# Side-chain preferences of a minibinder against an asymmetrical bis(5'-nucleosyl)-tetraphosphatase

The target is bis(5'-nucleosyl)-tetraphosphatase [asymmetrical] from Ignavibacteriota, or possibly one domain of it: MPAQPTKDKAIGVIVYFEFPRSTKYLIVKHKKGHWSFAKGHKEKDESSIQTARRELFEEAGIKEVEFLAKKILAREKYFFNDRNKSKVRKVVSYFIAKSGTSKIRIDNKEIINYKWCTLNAADRILTYRQSRKIIKKVDVLIRNKKSKNLKKVIK

The starting design is an 81-residue minibinder: GSFFDFDFQDDEDDQIELLIEYAEANGADSRIVQVGLRALRELKALRASSADPAEYEAKQDELDDIVDTIEFVLIHAALND

Structure prediction before any mutation:
Amino acid sequence: MPAQPTKDKAIGVIVYFEFPRSTKYLIVKHKKGHWSFAKGHKEKDESSIQTARRELFEEAGIKEVEFLAKKILAREKYFFNDRNKSKVRKVVSYFIAKSGTSKIRIDNKEIINYKWCTLNAADRILTYRQSRKIIKKVDVLIRNKKSKNLKKVIK
Amino acid sequence: GSFFDFDFQDDEDDQIELLIEYAEANGADSRIVQVGLRALRELKALRASSADPAEYEAKQDELDDIVDTIEFVLIHAALND
């Protein structure tokens, strides 16, 4: 039987902030040069949401967020080769959260840069096609929630 | 309590099959259910046959797209309810 590729699982958060004229998403540049979302590996005895909060604070300095739901809402799946040419299947599971602040403090270790991006800007800057597909889906979910809330107010 | 609170654990194939069956039970289009189950069967066969890695990866990518579509429909319905 052929060996299955090594699996690598990470947890992240797709973060947005409501600027006066637009909704923007936090896109971060990882030390390896790619633009993606804040994410990392689970530590011993953490729940997924605990990992998400810790990684967001460590990488971006954000403590206060409002999760769209307290569950995973998007997944990023792809293959890559590790340094010894073995195939790895990567799965990153994302929460979606509204930040209470636009202020960012990157760790300058894992994350070396950041940008608040509109949907269109995120589509241009995100390195991986899978990430670009995810942000479009996330934008639909956020807009749907806003539209539903507006309908409740209009009587 | 959500309908898609499946945690993709070590046995991803079993979790994908459960997701597709859950979606079918909750009104998902029979065509995407059939396509998803077929893609899963084909992936399992490629894994068993020592298939070319590129062929295996392409089938996995196909299945991933189907699963992402199913998950999105379920999430969107749950949040829009």

The target site combines a basic strand surface, where R75, K77, K87 and R89 surround the aromatic F79, with a hydrophobic patch formed by L73, V140 and L141. Helix 3 of the binder spans both regions. All structures and binding effects described here come from computational prediction rather than experiment. Each round mutates the running best and is judged against it.

## The two ends of the binder

Following L79->R in round 1, predicted binding to the target is reduced. The leucine, near the end of helix 3, rests against target L141, whereas the arginine only grazes target P2 in a different binding pose. A positive charge probably suits this hydrophobic patch poorly.

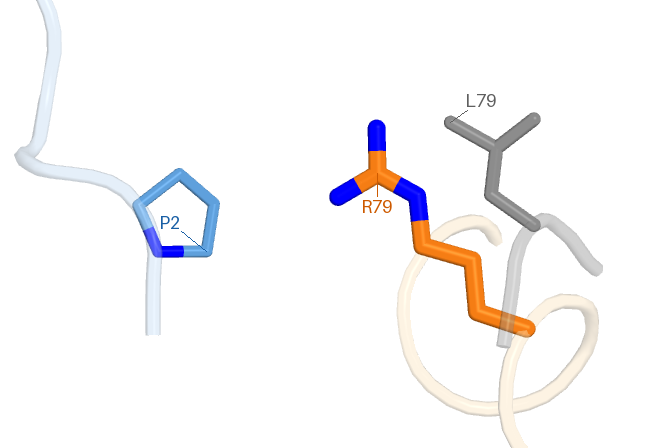
L79->R near target P2, with the old binder superposed on the new pose; close-ups show the old side chain in gray, the new one in orange and target residues in blue. Here and below, any dashes link polar atoms that lie close in one sampled model; the text counts only contacts that most of the models share.

After F6->D in round 2, the binder shows a large loss in predicted affinity. F6, in the N-terminal loop, makes a backbone hydrogen bond to target R75, and the aspartate variant cannot be placed reliably on the target. A backbone contact alone does not explain such dependence on the side chain. The starting design remains the running best.

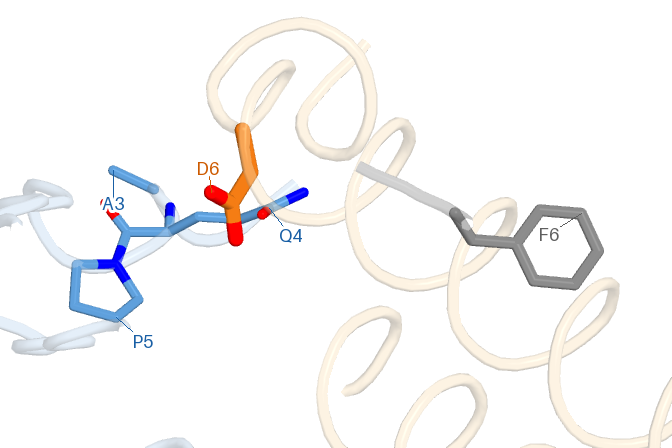
F6->D superposed on the earlier pose, with target A3, Q4 and P5.

In round 3, H76->L renders the binder stickier toward the target in the model, and it is carried forward. This helix 3 position keeps its contact with target L141 and now also reaches N144, suggesting that leucine fits the target helix better than histidine. The gain comes although binder Q9, R47 and Y56 lose contacts with target K9, Q4 and P5, respectively.

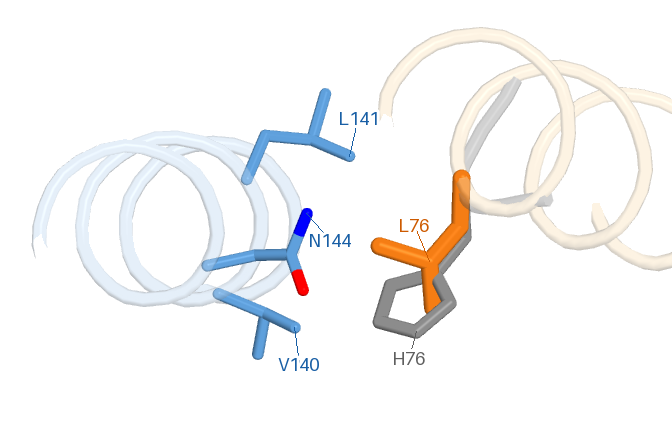
H76->L beside target V140, L141 and N144.

## Helices 1 and 3 across the site

Following Q15->F in round 4, predicted binding is enhanced, and the mutation joins the running best. The glutamine in helix 1 has no stable partner, but the phenylalanine lies against target R75. An aromatic ring can cover the flat guanidinium group or aliphatic stem of an arginine, which plausibly accounts for the gain.

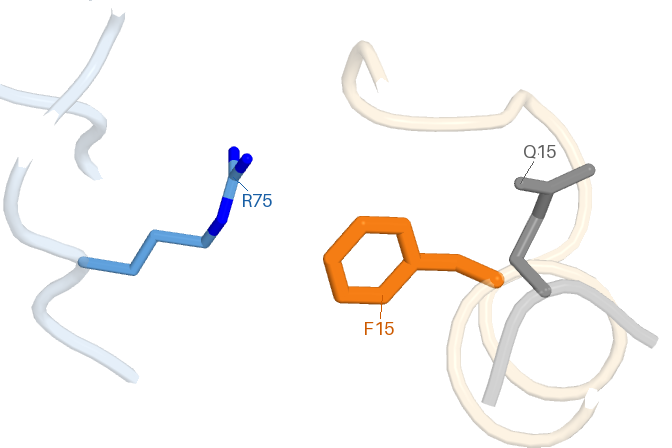
Q15->F beside target R75.

After D61->E/L76->Q in round 5, the binder shows a gain in predicted affinity, and both mutations are kept. In helix 3, D61 only brushes target F79, while the longer glutamate settles against it. Binder Q76 retains target L141 but loses N144. Elsewhere, binder L79 gains contact with target L73, and binder N80 loses a hydrogen bond to target N144. This round alone cannot assign the benefit to either mutation.

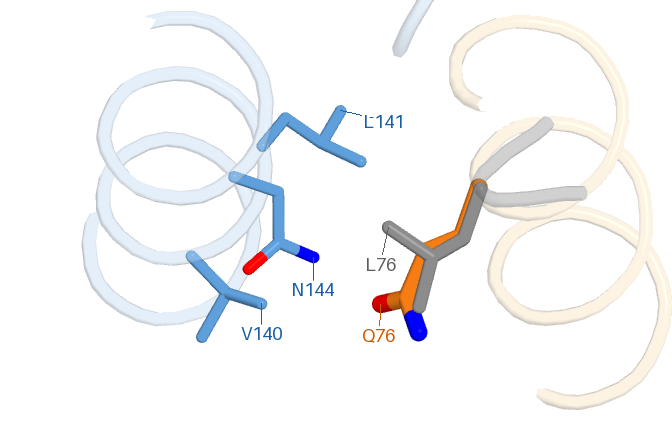
L76->Q beside target V140, L141 and N144.

In round 6, T69->N is predicted to make the binder less sticky, so the round 5 design stays as the running best. The helix 3 threonine has no lasting target contact, and the asparagine scarcely reaches target K137, while binder P53 picks up target P2. These contacts offer no clear reason for the loss.

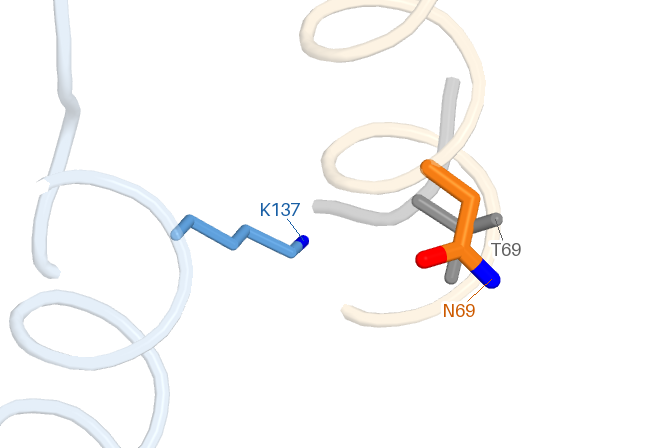
T69->N near target K137.

Following L79->P in round 7, predicted binding is sharply reduced. The leucine touches target L73 and L141 and makes a backbone hydrogen bond to K148, whereas the proline variant has no dependable pose. Proline lacks an amide hydrogen and probably distorts the last helical turn while also removing the leucine's packing.

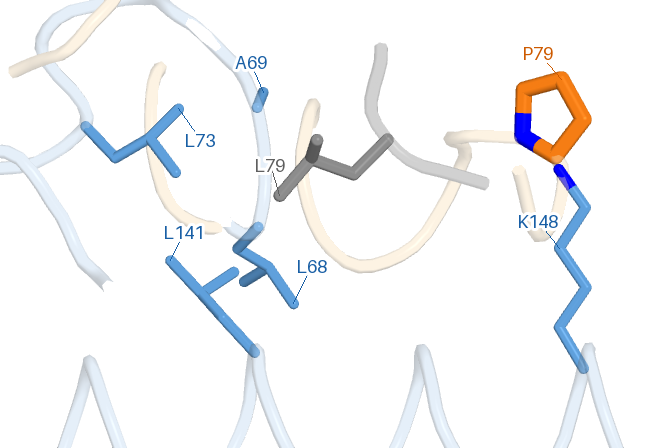
L79->P superposed on the earlier pose, with target L68, A69, L73, L141 and K148.

After Q60->R in round 8, the binder shows a large loss in computed affinity. Q60, in helix 3, lies against target F79 and R89, and with arginine there the complex becomes uncertain. Repulsion from target R89 is a likely cause.

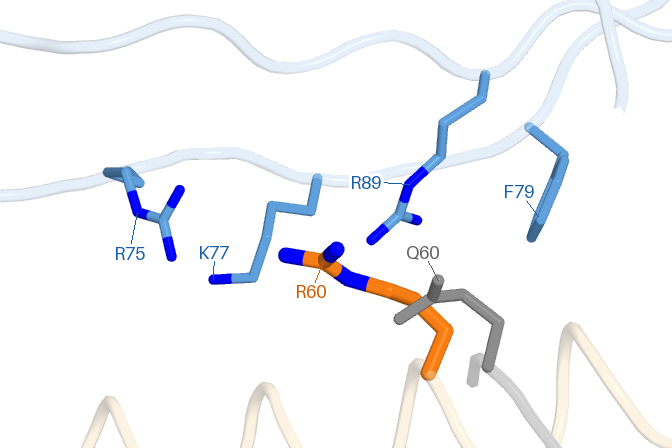
Q60->R superposed on the earlier pose, with target R75, K77, F79 and R89.

In round 9, E61->D renders the binder far less sticky in the model. The aspartate still meets target F79, but the pose shifts. Binder E12 loses its salt bridge to target R89 and binder F15 leaves target R75, while binder D10 and D14 form new bridges to target K9 and R75. Because this reversal isolates one half of round 5, it points to glutamate as the source of that gain. The extra methylene may let it reach target F79 without displacing helix 1.

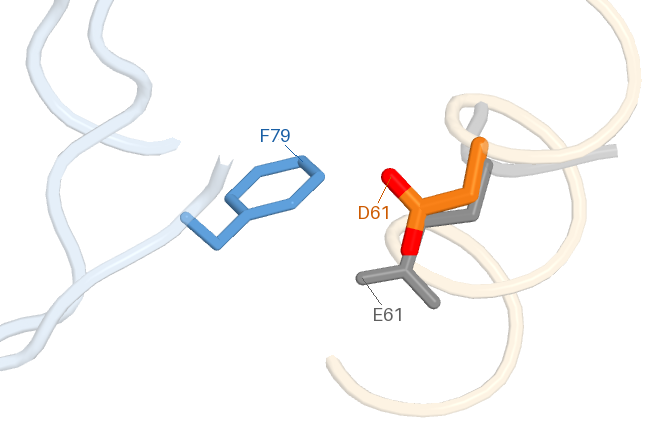
E61->D beside target F79.

Following L79->Y in round 10, predicted binding is greatly reduced. The backbone hydrogen bond to target K148 survives, but the side chain exchanges target L73 and L141 for A69. A new salt bridge from binder D7 to target K42 does not compensate. The ring appears too bulky for the space that leucine fills.

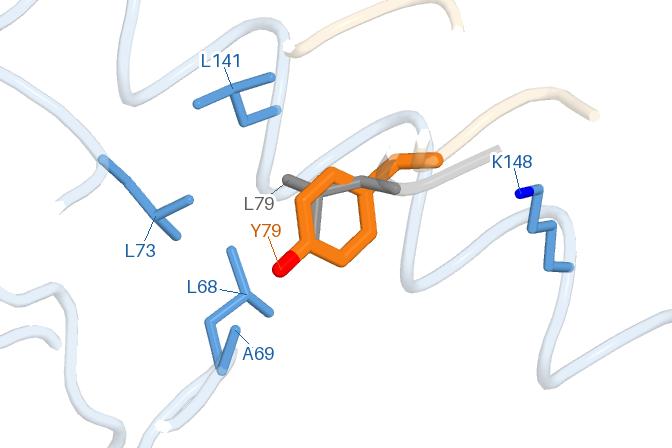
L79->Y among target L68, A69, L73, L141 and K148.

## The target's basic strands and N-terminal loop

After E12->Y in round 11, the binder shows a loss in predicted affinity relative to the running best, still the round 5 design. E12, in helix 1, forms a salt bridge with target R89, a backbone hydrogen bond to R75 and a contact with V91. Tyrosine lies against target R75, K77 and V91 but makes neither polar interaction, and binder L79 loses target L73 and K148. New contacts appear, from binder F4 to target A69 and from binder D11 and D13 to target K7, yet they seem a poor exchange for the charge pair and the other lost interactions.

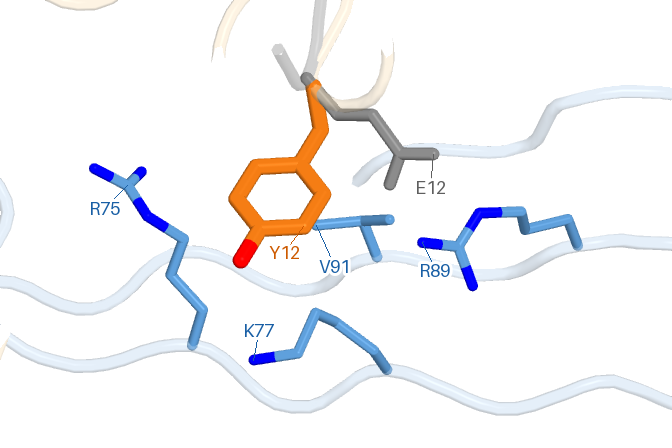
E12->Y among target R75, K77, R89 and V91.

In round 12, V67->L is expected to leave the binder much less sticky. The helix 3 valine makes only glancing contact with target R75, yet the leucine variant yields no trustworthy complex. The contacts do not explain this, although a larger side chain might crowd the interface or the binder's own core.

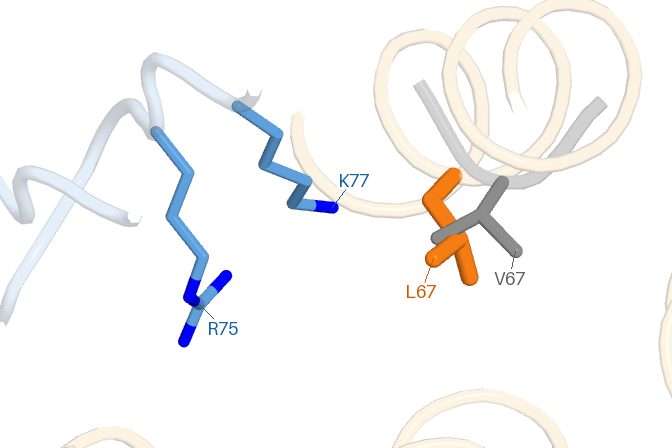
V67->L near target R75 and K77.

Following Q60->R/E61->D in round 13, predicted binding is strongly reduced. Both original residues touch target F79, with Q60 also against target R89, and the double mutant has no reliable placement. Each mutation is unfavorable alone, and neither rescues the other.

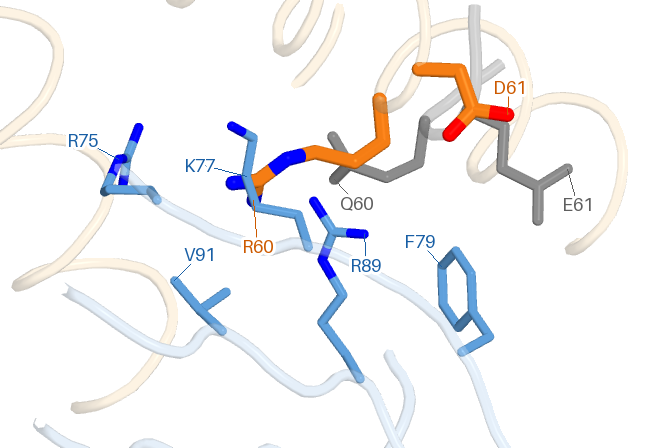
Q60->R/E61->D superposed on the earlier pose, with target R75, K77, F79, R89 and V91.

After D64->P in round 14, the binder shows a large loss in modelled affinity. D64 rests against target K77 and pairs with target R89, while the proline variant's position is unresolved. The mutation removes a complementary charge and probably kinks helix 3, two effects that cannot be separated here.

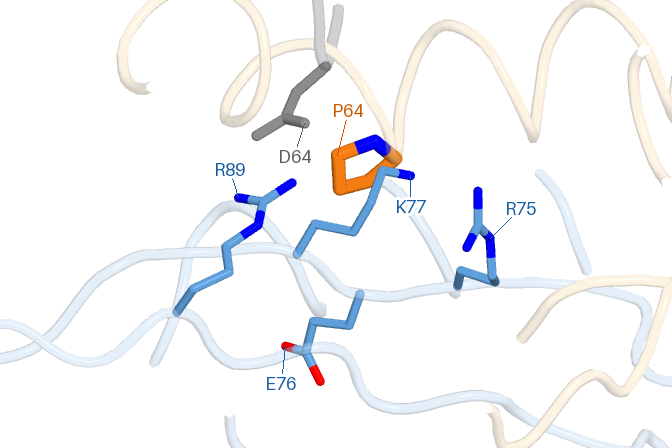
D64->P superposed on the earlier pose, with target R75, E76, K77 and R89.

In round 15, F15->D renders the binder far less sticky in the prediction. The phenylalanine covers target I72 and R75, whereas aspartate finds no steady partner despite the basic surface. Together with round 4, this suggests that position 15 needs reach and nonpolar area, which a short acid lacks.

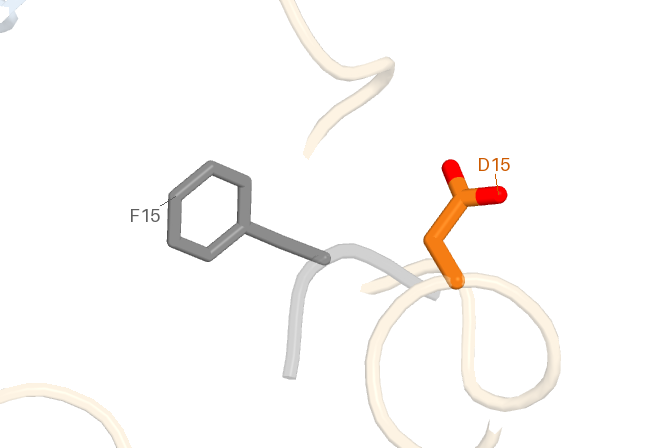
F15->D with the old binder superposed on the new pose and no target residue near enough to draw.

Following R47->T in round 16, predicted binding is reduced. R47, in helix 2, makes a backbone hydrogen bond to Q4 in the target's N-terminal loop, and threonine keeps no stable contact. The shorter residue may be unable to hold this peripheral loop.

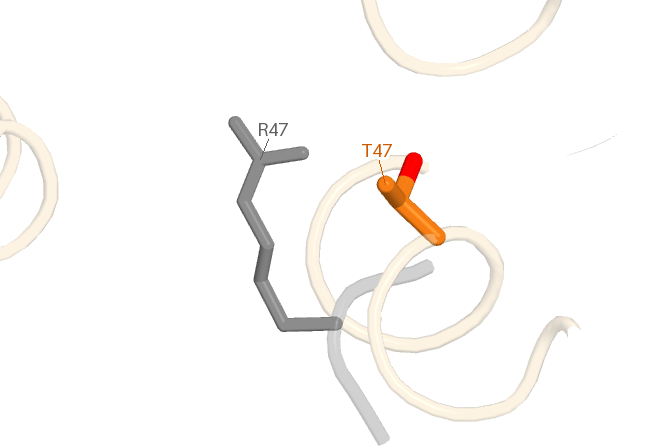
R47->T with the old binder superposed on the new pose and no target residue within drawing range.

## The contact face of helix 3

After Q76->Y in round 17, the binder shows a large loss in predicted affinity. Glutamine touches only target L141, while tyrosine adds V140 and N144, including a hydrogen bond to the latter. The pose shifts, however: binder D65 engages target R129 and Q130, binder E12 loses target R89, and binder L79 loses target L73. The large ring seems to gain local contacts at the expense of the overall fit.

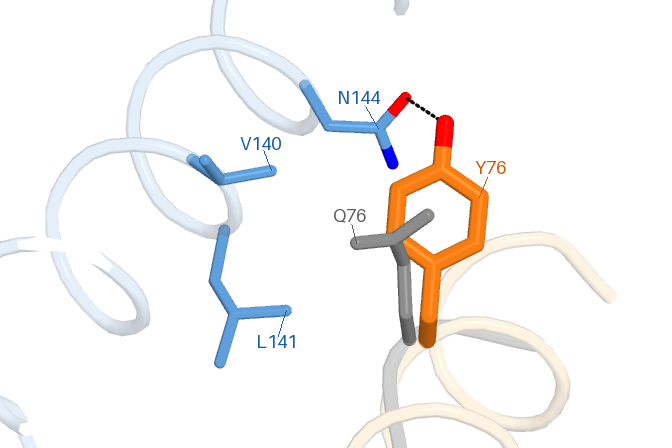
Q76->Y beside target V140, L141 and N144.

In round 18, Q60->R/Q76->L makes the binder less sticky in the model. R60 keeps the contacts with target F79 and R89 but puts its positive charge close to the latter, supporting the repulsion inferred in round 8. Binder L76 adds target N144 to its L141 contact, binder N80 regains its hydrogen bond to N144, and binder R47 leans on target Q4, while binder L79 loses target L73. The loss is milder than with Q60->R alone, so leucine appears preferable to glutamine at position 76, at least in this background.

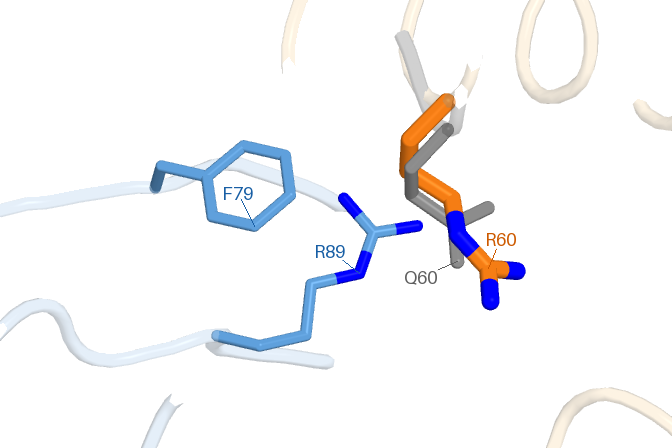
Q60->R beside target F79 and R89.

Following E71->R in round 19, predicted binding is greatly reduced. The glutamate bridges target R75 and K77, whereas arginine brings a like charge next to R75. The pose shifts, and binder E12, F15 and L79 lose target R89, R75 and L73, respectively. Charge reversal at this central position apparently unsettles much of the interface.

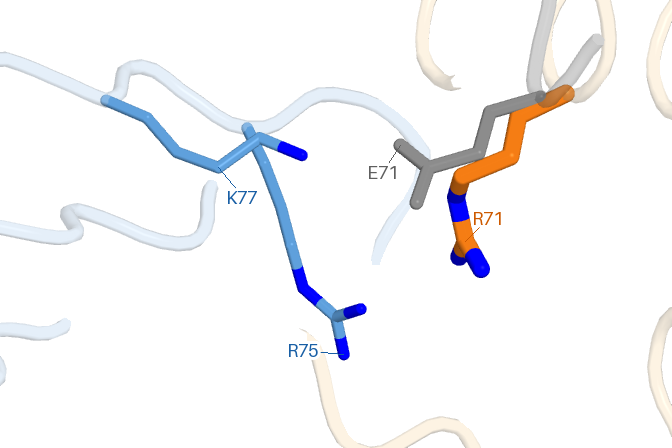
E71->R beside target R75 and K77.

## The interface as a whole

The best design is that of round 5, which carries Q15->F/D61->E/H76->Q and is predicted to bind far better than the start, with a confidently modelled interface: GSFFDFDFQDDEDDFIELLIEYAEANGADSRIVQVGLRALRELKALRASSADPAEYEAKQEELDDIVDTIEFVLIQAALND

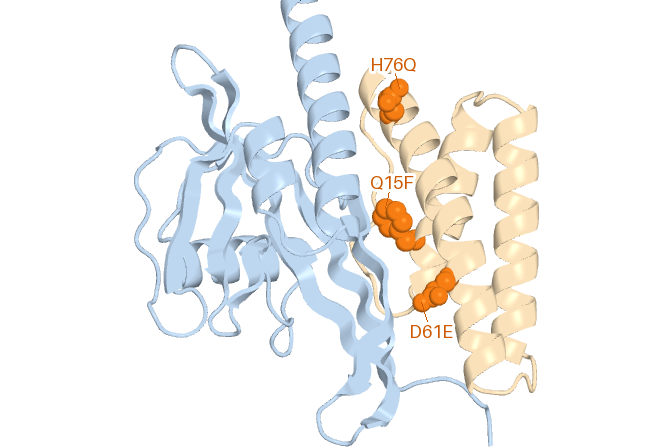
The whole final complex, with the target in pale blue, the binder in pale orange and the side chains that differ from the start as orange spheres.

The predictions favor acidic binder residues facing the target's basic strands: E12 and D64 toward target R89, and E71 toward target R75 and K77. Binder D68 also pairs with target K77, although it is never varied. Beside target F79, the binder does best with a neutral glutamine at position 60 and glutamate rather than aspartate at 61. Position 15 favors an aromatic ring against target I72 and R75, and arginine is preferred to threonine at 47.

On the hydrophobic patch, the predictions favor leucine at binder position 79, alongside the untested binder residues F72 and I75. Position 76 accepts a medium-sized side chain, leucine or glutamine, with no evidence that glutamine is itself the better choice. The changes to avoid are positive charge at binder positions 60, 71 and 79, proline in helix 3, tyrosine at 12, 76 and 79, and aspartate in place of F6 or F15. Binder V67 and T69 are also best retained, since even modest substitutions there lower predicted binding despite little direct contact with the target.